User: The target is a MIP18 family-like domain-containing protein from Furfurilactobacillus: MDELDQVSIYNSTITRVMECLSHVVDPELGVDVINLGLIYDVKINDRNCDIEMTLTNMGCPCANELVANVKRVVRTLYELDNVTVNLVSTPVWTRERMTRIARISLGV

The starting design is a nanobody, numbered sequentially along its chain: QVQLQESGGGLVQAGGSLRLSCAASGRTFAKKGMGWFRQAPGKEREFVATILAIGSITYYTDSVKGRFTISRDNAKNTVYLQMNSLKPDDTAVYYCAASRLLNGDSPDPSDYAYWGQGTQVTVSS

This is the structural model for those sequences.
Amino acid sequence: MDELDQVSIYNSTITRVMECLSHVVDPELGVDVINLGLIYDVKINDRNCDIEMTLTNMGCPCANELVANVKRVVRTLYELDNVTVNLVSTPVWTRERMTRIARISLGV
Amino acid sequence: QVQLQESGGGLVQAGGSLRLSCAASGRTFAKKGMGWFRQAPGKEREFVATILAIGSITYYTDSVKGRFTISRDNAKNTVYLQMNSLKPDDTAVYYCAASRLLNGDSPDPSDYAYWGQGTQVTVSS
Repeated sequence: MDELDQVSIYNSTITRVMECLSHVVDPELGVDVINLGLIYDVKINDRNCDIEMTLTNMGCPCANELVANVKRVVRTLYELDNVTVNLVSTPVWTRERMTRIARISLGV
Repeated sequence: QVQLQESGGGLVQAGGSLRLSCAASGRTFAKKGMGWFRQAPGKEREFVATILAIGSITYYTDSVKGRFTISRDNAKNTVYLQMNSLKPDDTAVYYCAASRLLNGDSPDPSDYAYWGQGTQVTVSS
């Protein structure tokens, strides 16, 4: 497998992870975690996916369910054996991280 | 080293078409929103179009709506701008850019962390 094929596979897997994440909805806002800008990074090393994410409010009682849902949807991908989610409080999430569509949906 | 490289610019008559490509190297941009900007001599850099990392969700400046189409091929780490019905006012250096944020779609150049060197598009009357 040459270098170009490996880059293409990595990019395709990243794309599929992002698509899975777009189905995980923040229960308070009703908008998915990707459009809210809650996912700070996605890294894949071999068959391991590491996700860095935050919350709009770090005191939200929904945190455990949201993290569990993120892990659950990404684990459906056959390219991956392990998914780790790191919930971080820094940098602090702000509304500027939302996509334009999310801002329209929420009226902000 | 991370690089964005535009290609496909040139001279074309009004009403004509061009397709710009932006190839990325050094890192994947499959998870980032991507944009095209342009700058005519003596003017500020102007937003043209953005495309989100997910799907084909796009946003265009009003003056190009219906004429330009942004697209991406994440497997090839490449973004495209199809420009149809070109007008002399479209003459500019066109820049490809990658968002500072994951999946960003801002029209503000300051929200973009990585920039190409630009490709000249000249539309003659």

How does it sit?

Advisor: CDR1 lies along the target helix bearing Tyr10, Asn11, Ile14 and Met18. CDR2 and CDR3 also reach the target's Met18, along with its Ile34 and its stretch from Arg97 to Arg100, while CDR1 and CDR3 meet its strand residue Asp41. All structures and outcomes here are computed predictions, not assay measurements.

User: Binder Lys31 touches target Met18, forms a salt bridge with Asp41 and hydrogen-bonds to Val42's backbone. Binder Leu102 contacts target Met18, Ile39 and Asp41. What does K31A/L102I do to affinity?

Advisor: It lowers predicted affinity, so the starting design remains the parent. Ile102 keeps leucine's partners, but Ala31 retains only target Met18. The lost polar bonds are the likely cost.

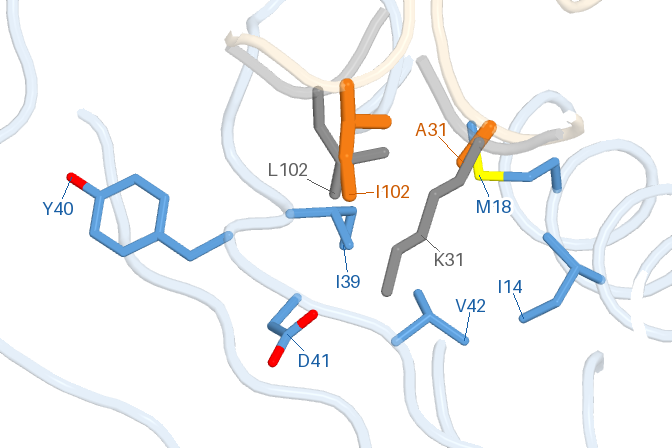
K31A/L102I near target Met18 and Asp41, with old side chains gray, new ones orange and target residues blue. In every panel, a dashed line is a polar contact in that particular model; the description keeps to bonds found in a majority of the models.

User: Binder Ile54 rests on target Met18 and Ile34, binder Arg100 has no steady partner, and binder Leu101 touches target Arg97. Is binding worse or better with I54P/R100S/L101I?

Advisor: Worse, by prediction. Pro54 adds target Ser22 and binder Ala53 reaches Met18, but neither Ser100 nor Ile101 holds the target. Losing the contact with target Arg97, or stiffening CDR2 with proline, may be responsible.

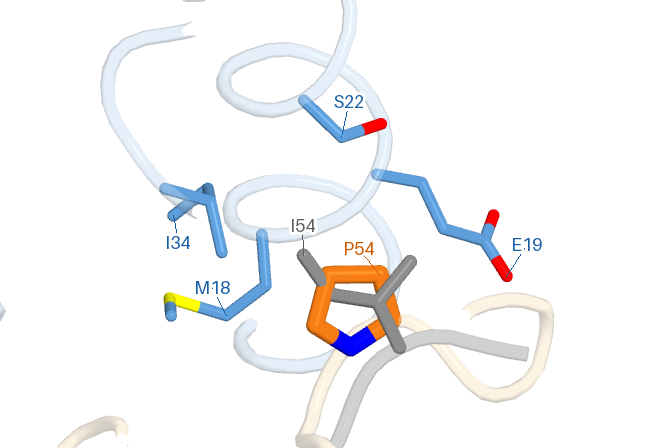
I54P near target Met18, Ser22 and Ile34.

User: Binder Gly33 has no steady target contact. Does binding get worse or better with G33D/L101P, which again replaces the leucine against target Arg97?

Advisor: Most likely worse, the predictions say. Asp33 finds no partner and Pro101 only grazes target Tyr40. Binder Leu102 gains a backbone hydrogen bond to target Arg97, and binder Asp105 a salt bridge to target Arg100, but binder Asn103 leaves Ile34. Proline may be reshaping CDR3.

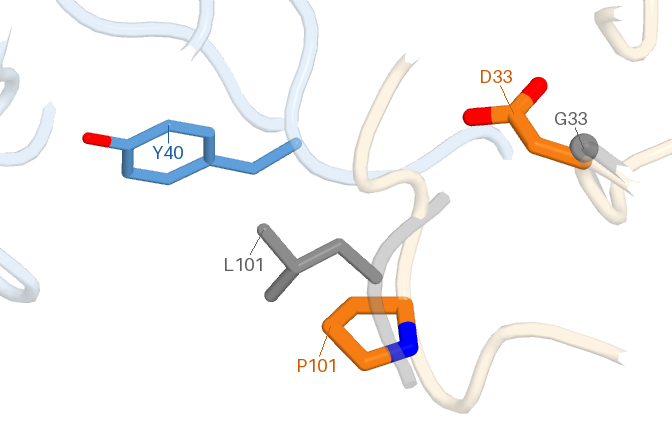
G33D/L101P with target Tyr40, the old binder overlaid on the new pose.

User: Binder Asp105 lies against target Thr99 and Arg100, hydrogen-bonding to the latter's backbone. Does K31R/I54F/D105A, which also changes two Met18 contacts, improve on the parent?

Advisor: No, predicted binding declines sharply, and no reliable pose emerges. Alanine cannot make aspartate's hydrogen bond, and the larger residues might crowd target Met18, but their effects cannot be separated.

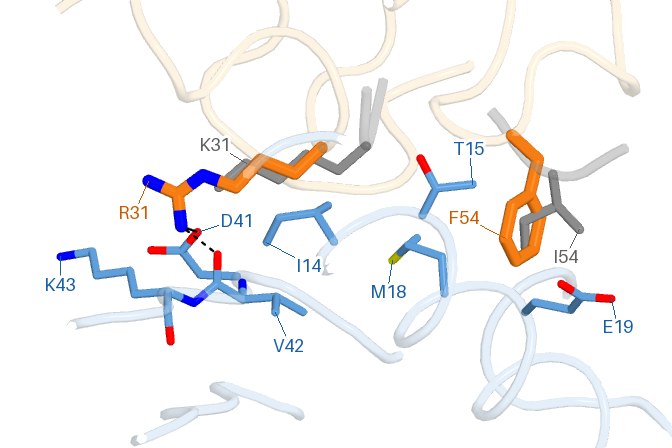
K31R/I54F near target Met18 and Asp41.

User: Binder Tyr59 leans on target Arg100, and binder Asn103 on target Ile34. Evaluate Y59D/N103L: better, worse or equivalent?

Advisor: A far worse binder in the predictions, with no trustworthy placement. Aspartate complements arginine's charge but lacks a ring to lie against it, which may matter. Leucine could also be at fault.

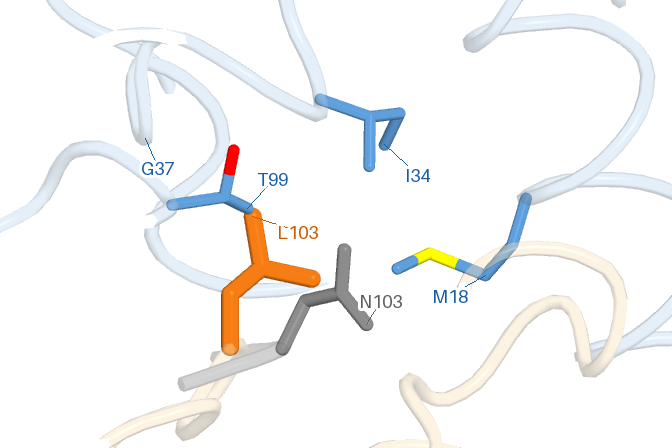
N103L near target Met18 and Ile34.

User: K31T/L102I/D105S changes both binder contacts with target Asp41 and the aspartate at target Arg100. Is binding increased, decreased or unchanged?

Advisor: Greatly decreased, as modelled, and the pose is uncertain. Threonine cannot form the salt bridge and serine may be too short to replace Asp105, so two polar anchors may fail together.

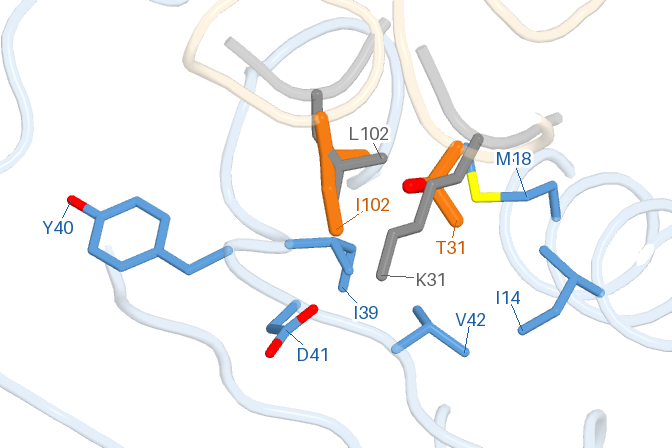
K31T/L102I near target Met18, Asp41 and Val42.

User: What does K31A alone, replacing the lysine bonded to target Asp41 and Val42, do to affinity?

Advisor: It lowers computed affinity. Ala31 merely brushes target Ile14 and Met18, and a new hydrogen bond from binder Tyr59 to target Arg100 does not compensate. In this parent, lysine's reach and charge appear useful.

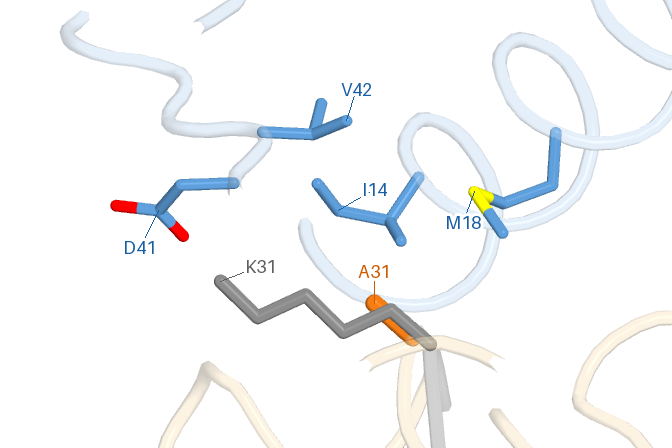
K31A near target Met18, Asp41 and Val42.

User: Is binding worse or better with D105Q alone, at the contact with target Thr99 and Arg100?

Advisor: Much worse, by prediction, with no dependable pose. Glutamine can hydrogen-bond but is longer and neutral. A short, negative side chain probably suits the backbone and positive charge of target Arg100.

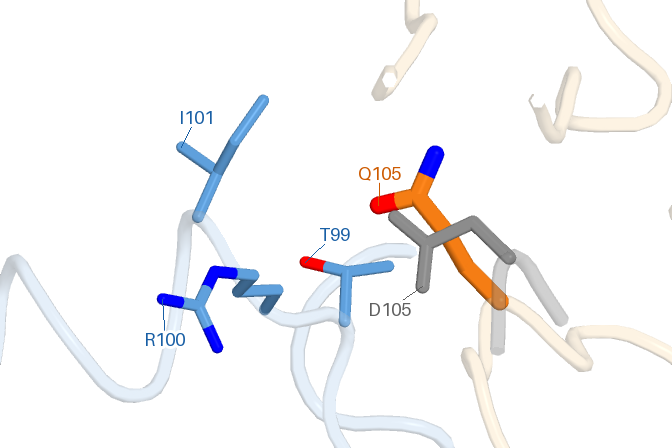
D105Q near target Thr99, Arg100 and Ile101.

User: Binder Ala30 touches target Asn11 and Ile14, and binder Leu52 touches target Thr99. Does binding get worse or better with A30G/L52G?

Advisor: Most likely neither; the prediction is about level, so the parent stays. Gly52 loses its contact. The backbones of binder Gly26 and Gly30 bond to target Asn11 as that of binder Asn74 lets go. Binder Arg27 reaches target Val7 and binder Ile54 reaches Glu19, so gains may offset losses.

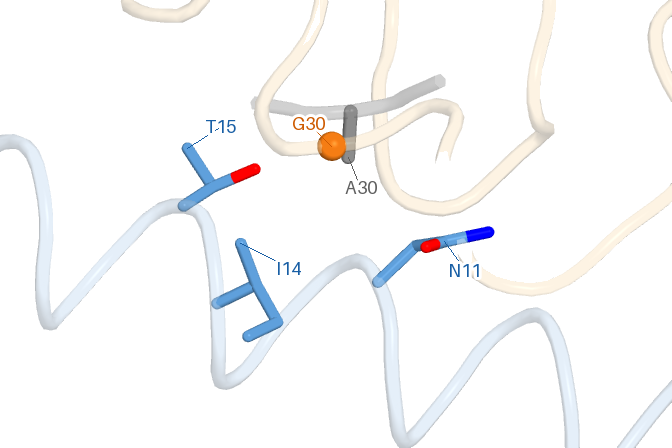
A30G near target Asn11, Ile14 and Thr15.

User: Does L102I alone, against target Met18, Ile39 and Asp41, improve binding?

Advisor: No, predicted binding is on a par. Ile102 keeps those partners and adds target Tyr40. Either hydrophobic shape seems to fit, pointing to K31A as the cost in K31A/L102I.

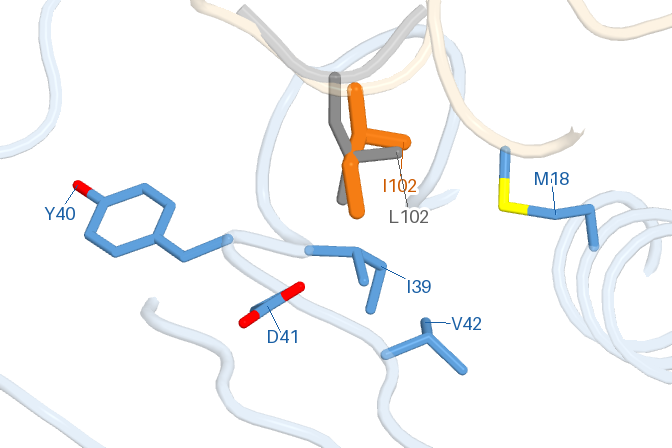
L102I near target Met18, Ile39, Tyr40 and Asp41.

User: Binder Ile54 and Asn103 both touch target Ile34, and Ile54 also meets Met18. Evaluate I54Y/N103A.

Advisor: Roughly equivalent in the predictions. Both keep their partners, and Tyr54 adds target Ser22. New hydrogen bonds reach target Ser8, Arg100 and Ile101, while binder Leu102 leaves Asp41. Position 54 apparently has room for a ring.

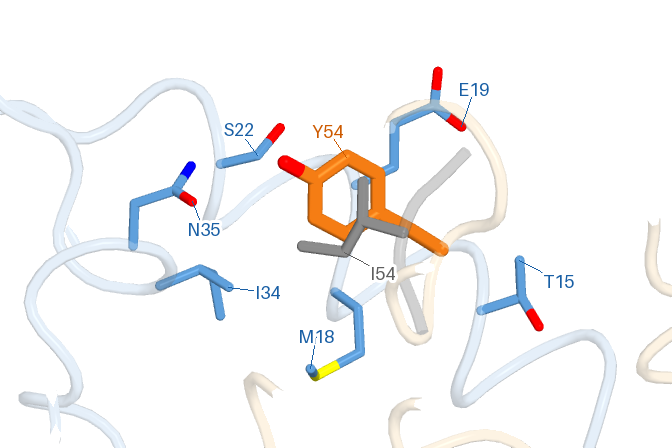
I54Y near target Met18, Ser22 and Ile34.

User: Binder Thr28 touches target Tyr10 and hydrogen-bonds to Asn11. Classify T28G/K31A/L102I, which also changes both contacts with target Asp41.

Advisor: Predicted binding is increased, and this becomes the parent. Gly28 bonds to target Asn11 through its backbone, while binder Asn74 loses its backbone bond there. Ala31 and Ile102 sit as in K31A/L102I, and binder Ile54 gains target Glu19. That pair alone fares worse, so T28G makes the difference in this setting, perhaps by letting CDR1 settle against the helix.

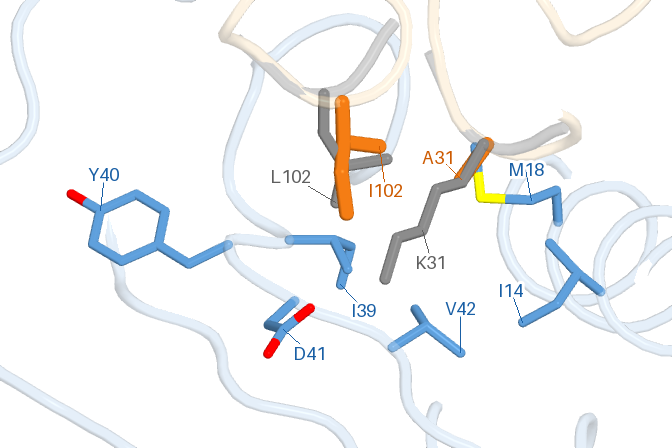
K31A/L102I, from T28G/K31A/L102I, near target Met18 and Asp41.

User: Binder Arg27 lies on target Tyr10, and Gly28 bonds to target Asn11. What does R27V/G28S do to affinity?

Advisor: It leaves modelled affinity about unchanged. Val27 loses contact, but Ser28 covers target Tyr10 and bonds to Asn11. The backbones of binder Asn74 and Ala75 replace Asn77's bond to Asn11. A small residue at 28 may suffice.

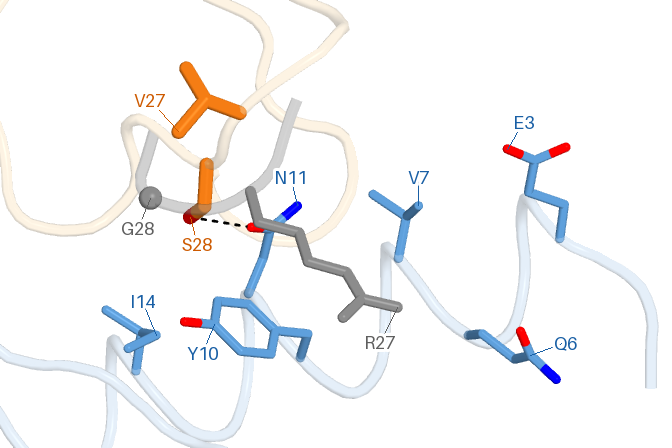
R27V/G28S near target Val7, Tyr10 and Asn11.

User: Binder Gly26 skims target Val7 and Asn11, and Ile102 contacts target Met18, Ile39 and Asp41. Is binding worse or better with G26R/I102L?

Advisor: Worse, as computed. Arg26 finds no steady partner, and Leu102 trades target Met18 for Tyr40. The earlier neutral swap at 102 casts suspicion on arginine, without isolating it.

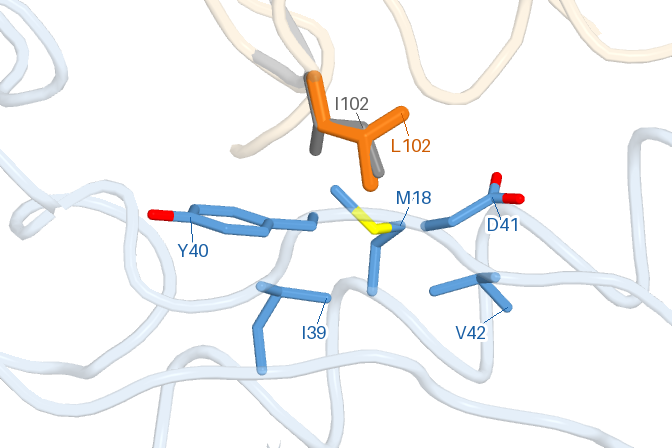
I102L near target Met18, Ile39 and Tyr40.

User: Does binding get worse or better with R27K, at the contact with target Tyr10?

Advisor: Most likely neither, by prediction. Lys27 also lies on target Tyr10, suggesting that either long side chain can cover the ring.

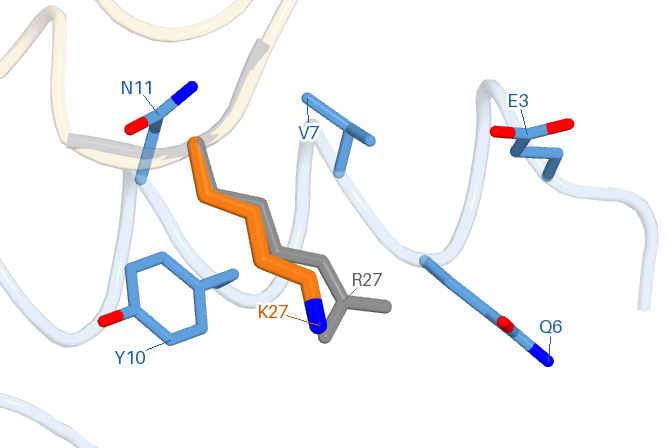
R27K near target Val7 and Tyr10.

User: Binder Ala30 touches target Asn11 and Ile14, and binder Ile57 hardly reaches target Ile101. Does A30G/I57Y improve on the parent?

Advisor: Yes, predicted binding improves, and both substitutions carry forward. Gly30 only brushes target Ile14, Thr15 and Met18, while Tyr57 rests against target Ile101. Binder Asn103 gains target Met18 as Ile102 loses Ile39. The ring plausibly fills a gap, though neither substitution is tried alone.

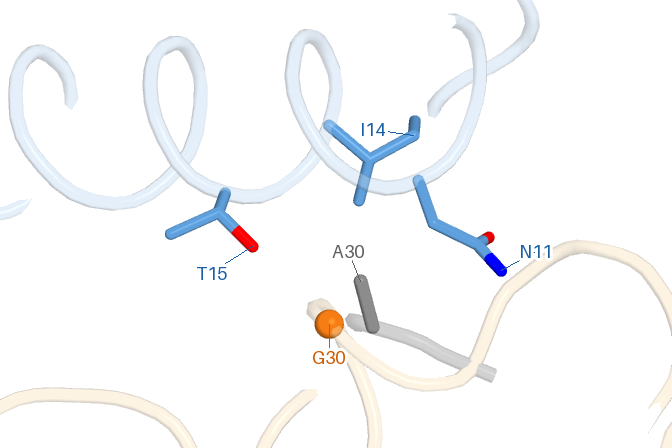
A30G near target Asn11, Ile14 and Thr15.

User: In this parent, binder Gly26 makes a backbone hydrogen bond to target Asn11. Evaluate G26F.

Advisor: A better binder in the predictions, and the new parent. Phe26 keeps the same backbone bond and adds no steady contact, so the contacts do not explain the gain.

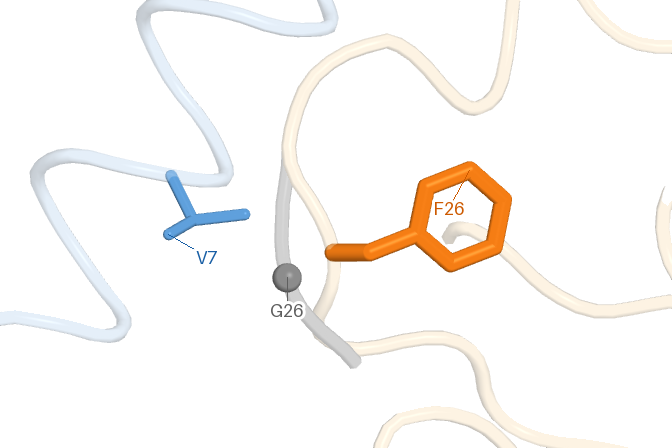
G26F near target Val7.

User: Binder Ala31 touches target Met18, and Asp105 still holds target Thr99 and Arg100. Classify A31V/D105S.

Advisor: Predicted binding is greatly decreased. Val31 adds target Ile14, but Ser105 loses its hold, binder Arg27 leaves target Val7, and binder Leu101 leaves target Arg97. Losing aspartate is the likelier cause, given D105Q.

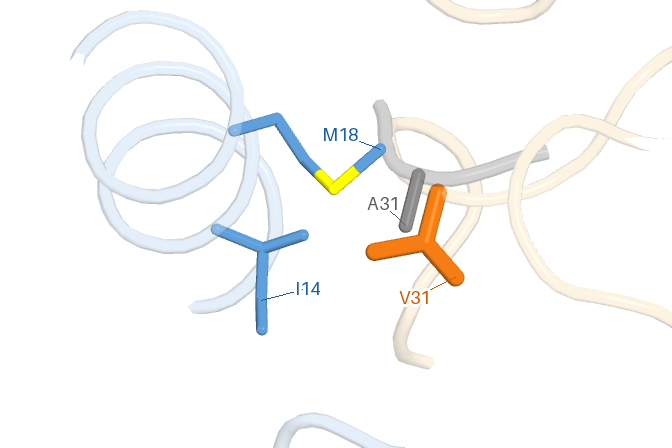
A31V near target Ile14 and Met18.

User: Which design is best overall?

Advisor: The one carrying G26F/T28G/A30G/K31A/I57Y/L102I, predicted to bind far better than the start, with a confidently modelled interface: QVQLQESGGGLVQAGGSLRLSCAASFRGFGAKGMGWFRQAPGKEREFVATILAIGSYTYYTDSVKGRFTISRDNAKNTVYLQMNSLKPDDTAVYYCAASRLINGDSPDPSDYAYWGQGTQVTVSS

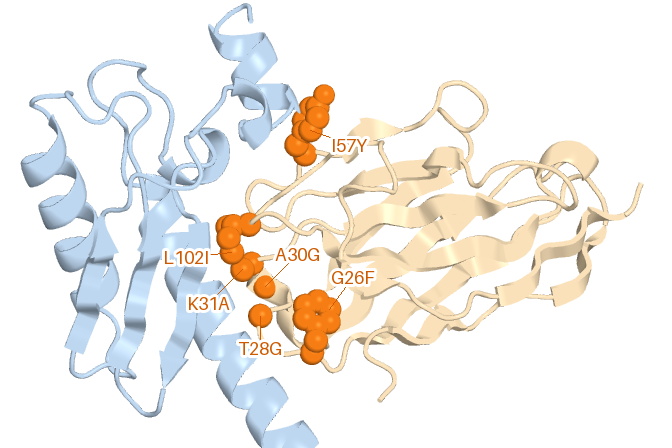
The final complex, target pale blue and binder pale orange, with side chains that differ from the start as orange spheres.

User: What does this target want from a binder?

Advisor: The predictions favor a CDR1 whose backbone bonds to target Asn11, here from positions 26, 28 and 29, supported by framework Asn77. They favor a small residue at binder position 28 and phenylalanine at 26, with arginine or lysine at 27 covering target Tyr10.

Around target Met18, they favor hydrophobic packing from binder Ala31, Ile54 and Ile102, with Asn103 beside target Ile34. Along the target's Arg97 to Ile101 stretch, they favor binder Leu101, tyrosines at 57 and 59, and above all Asp105.

Avoid replacing that aspartate, since every design that does so is predicted to bind far worse. Be wary of changing binder Leu101 or Tyr59, or of putting arginine at 26, though these are only tried in combination. Giving up binder Lys31's salt bridge is also disfavored, except in the designs where Thr28 has been replaced too.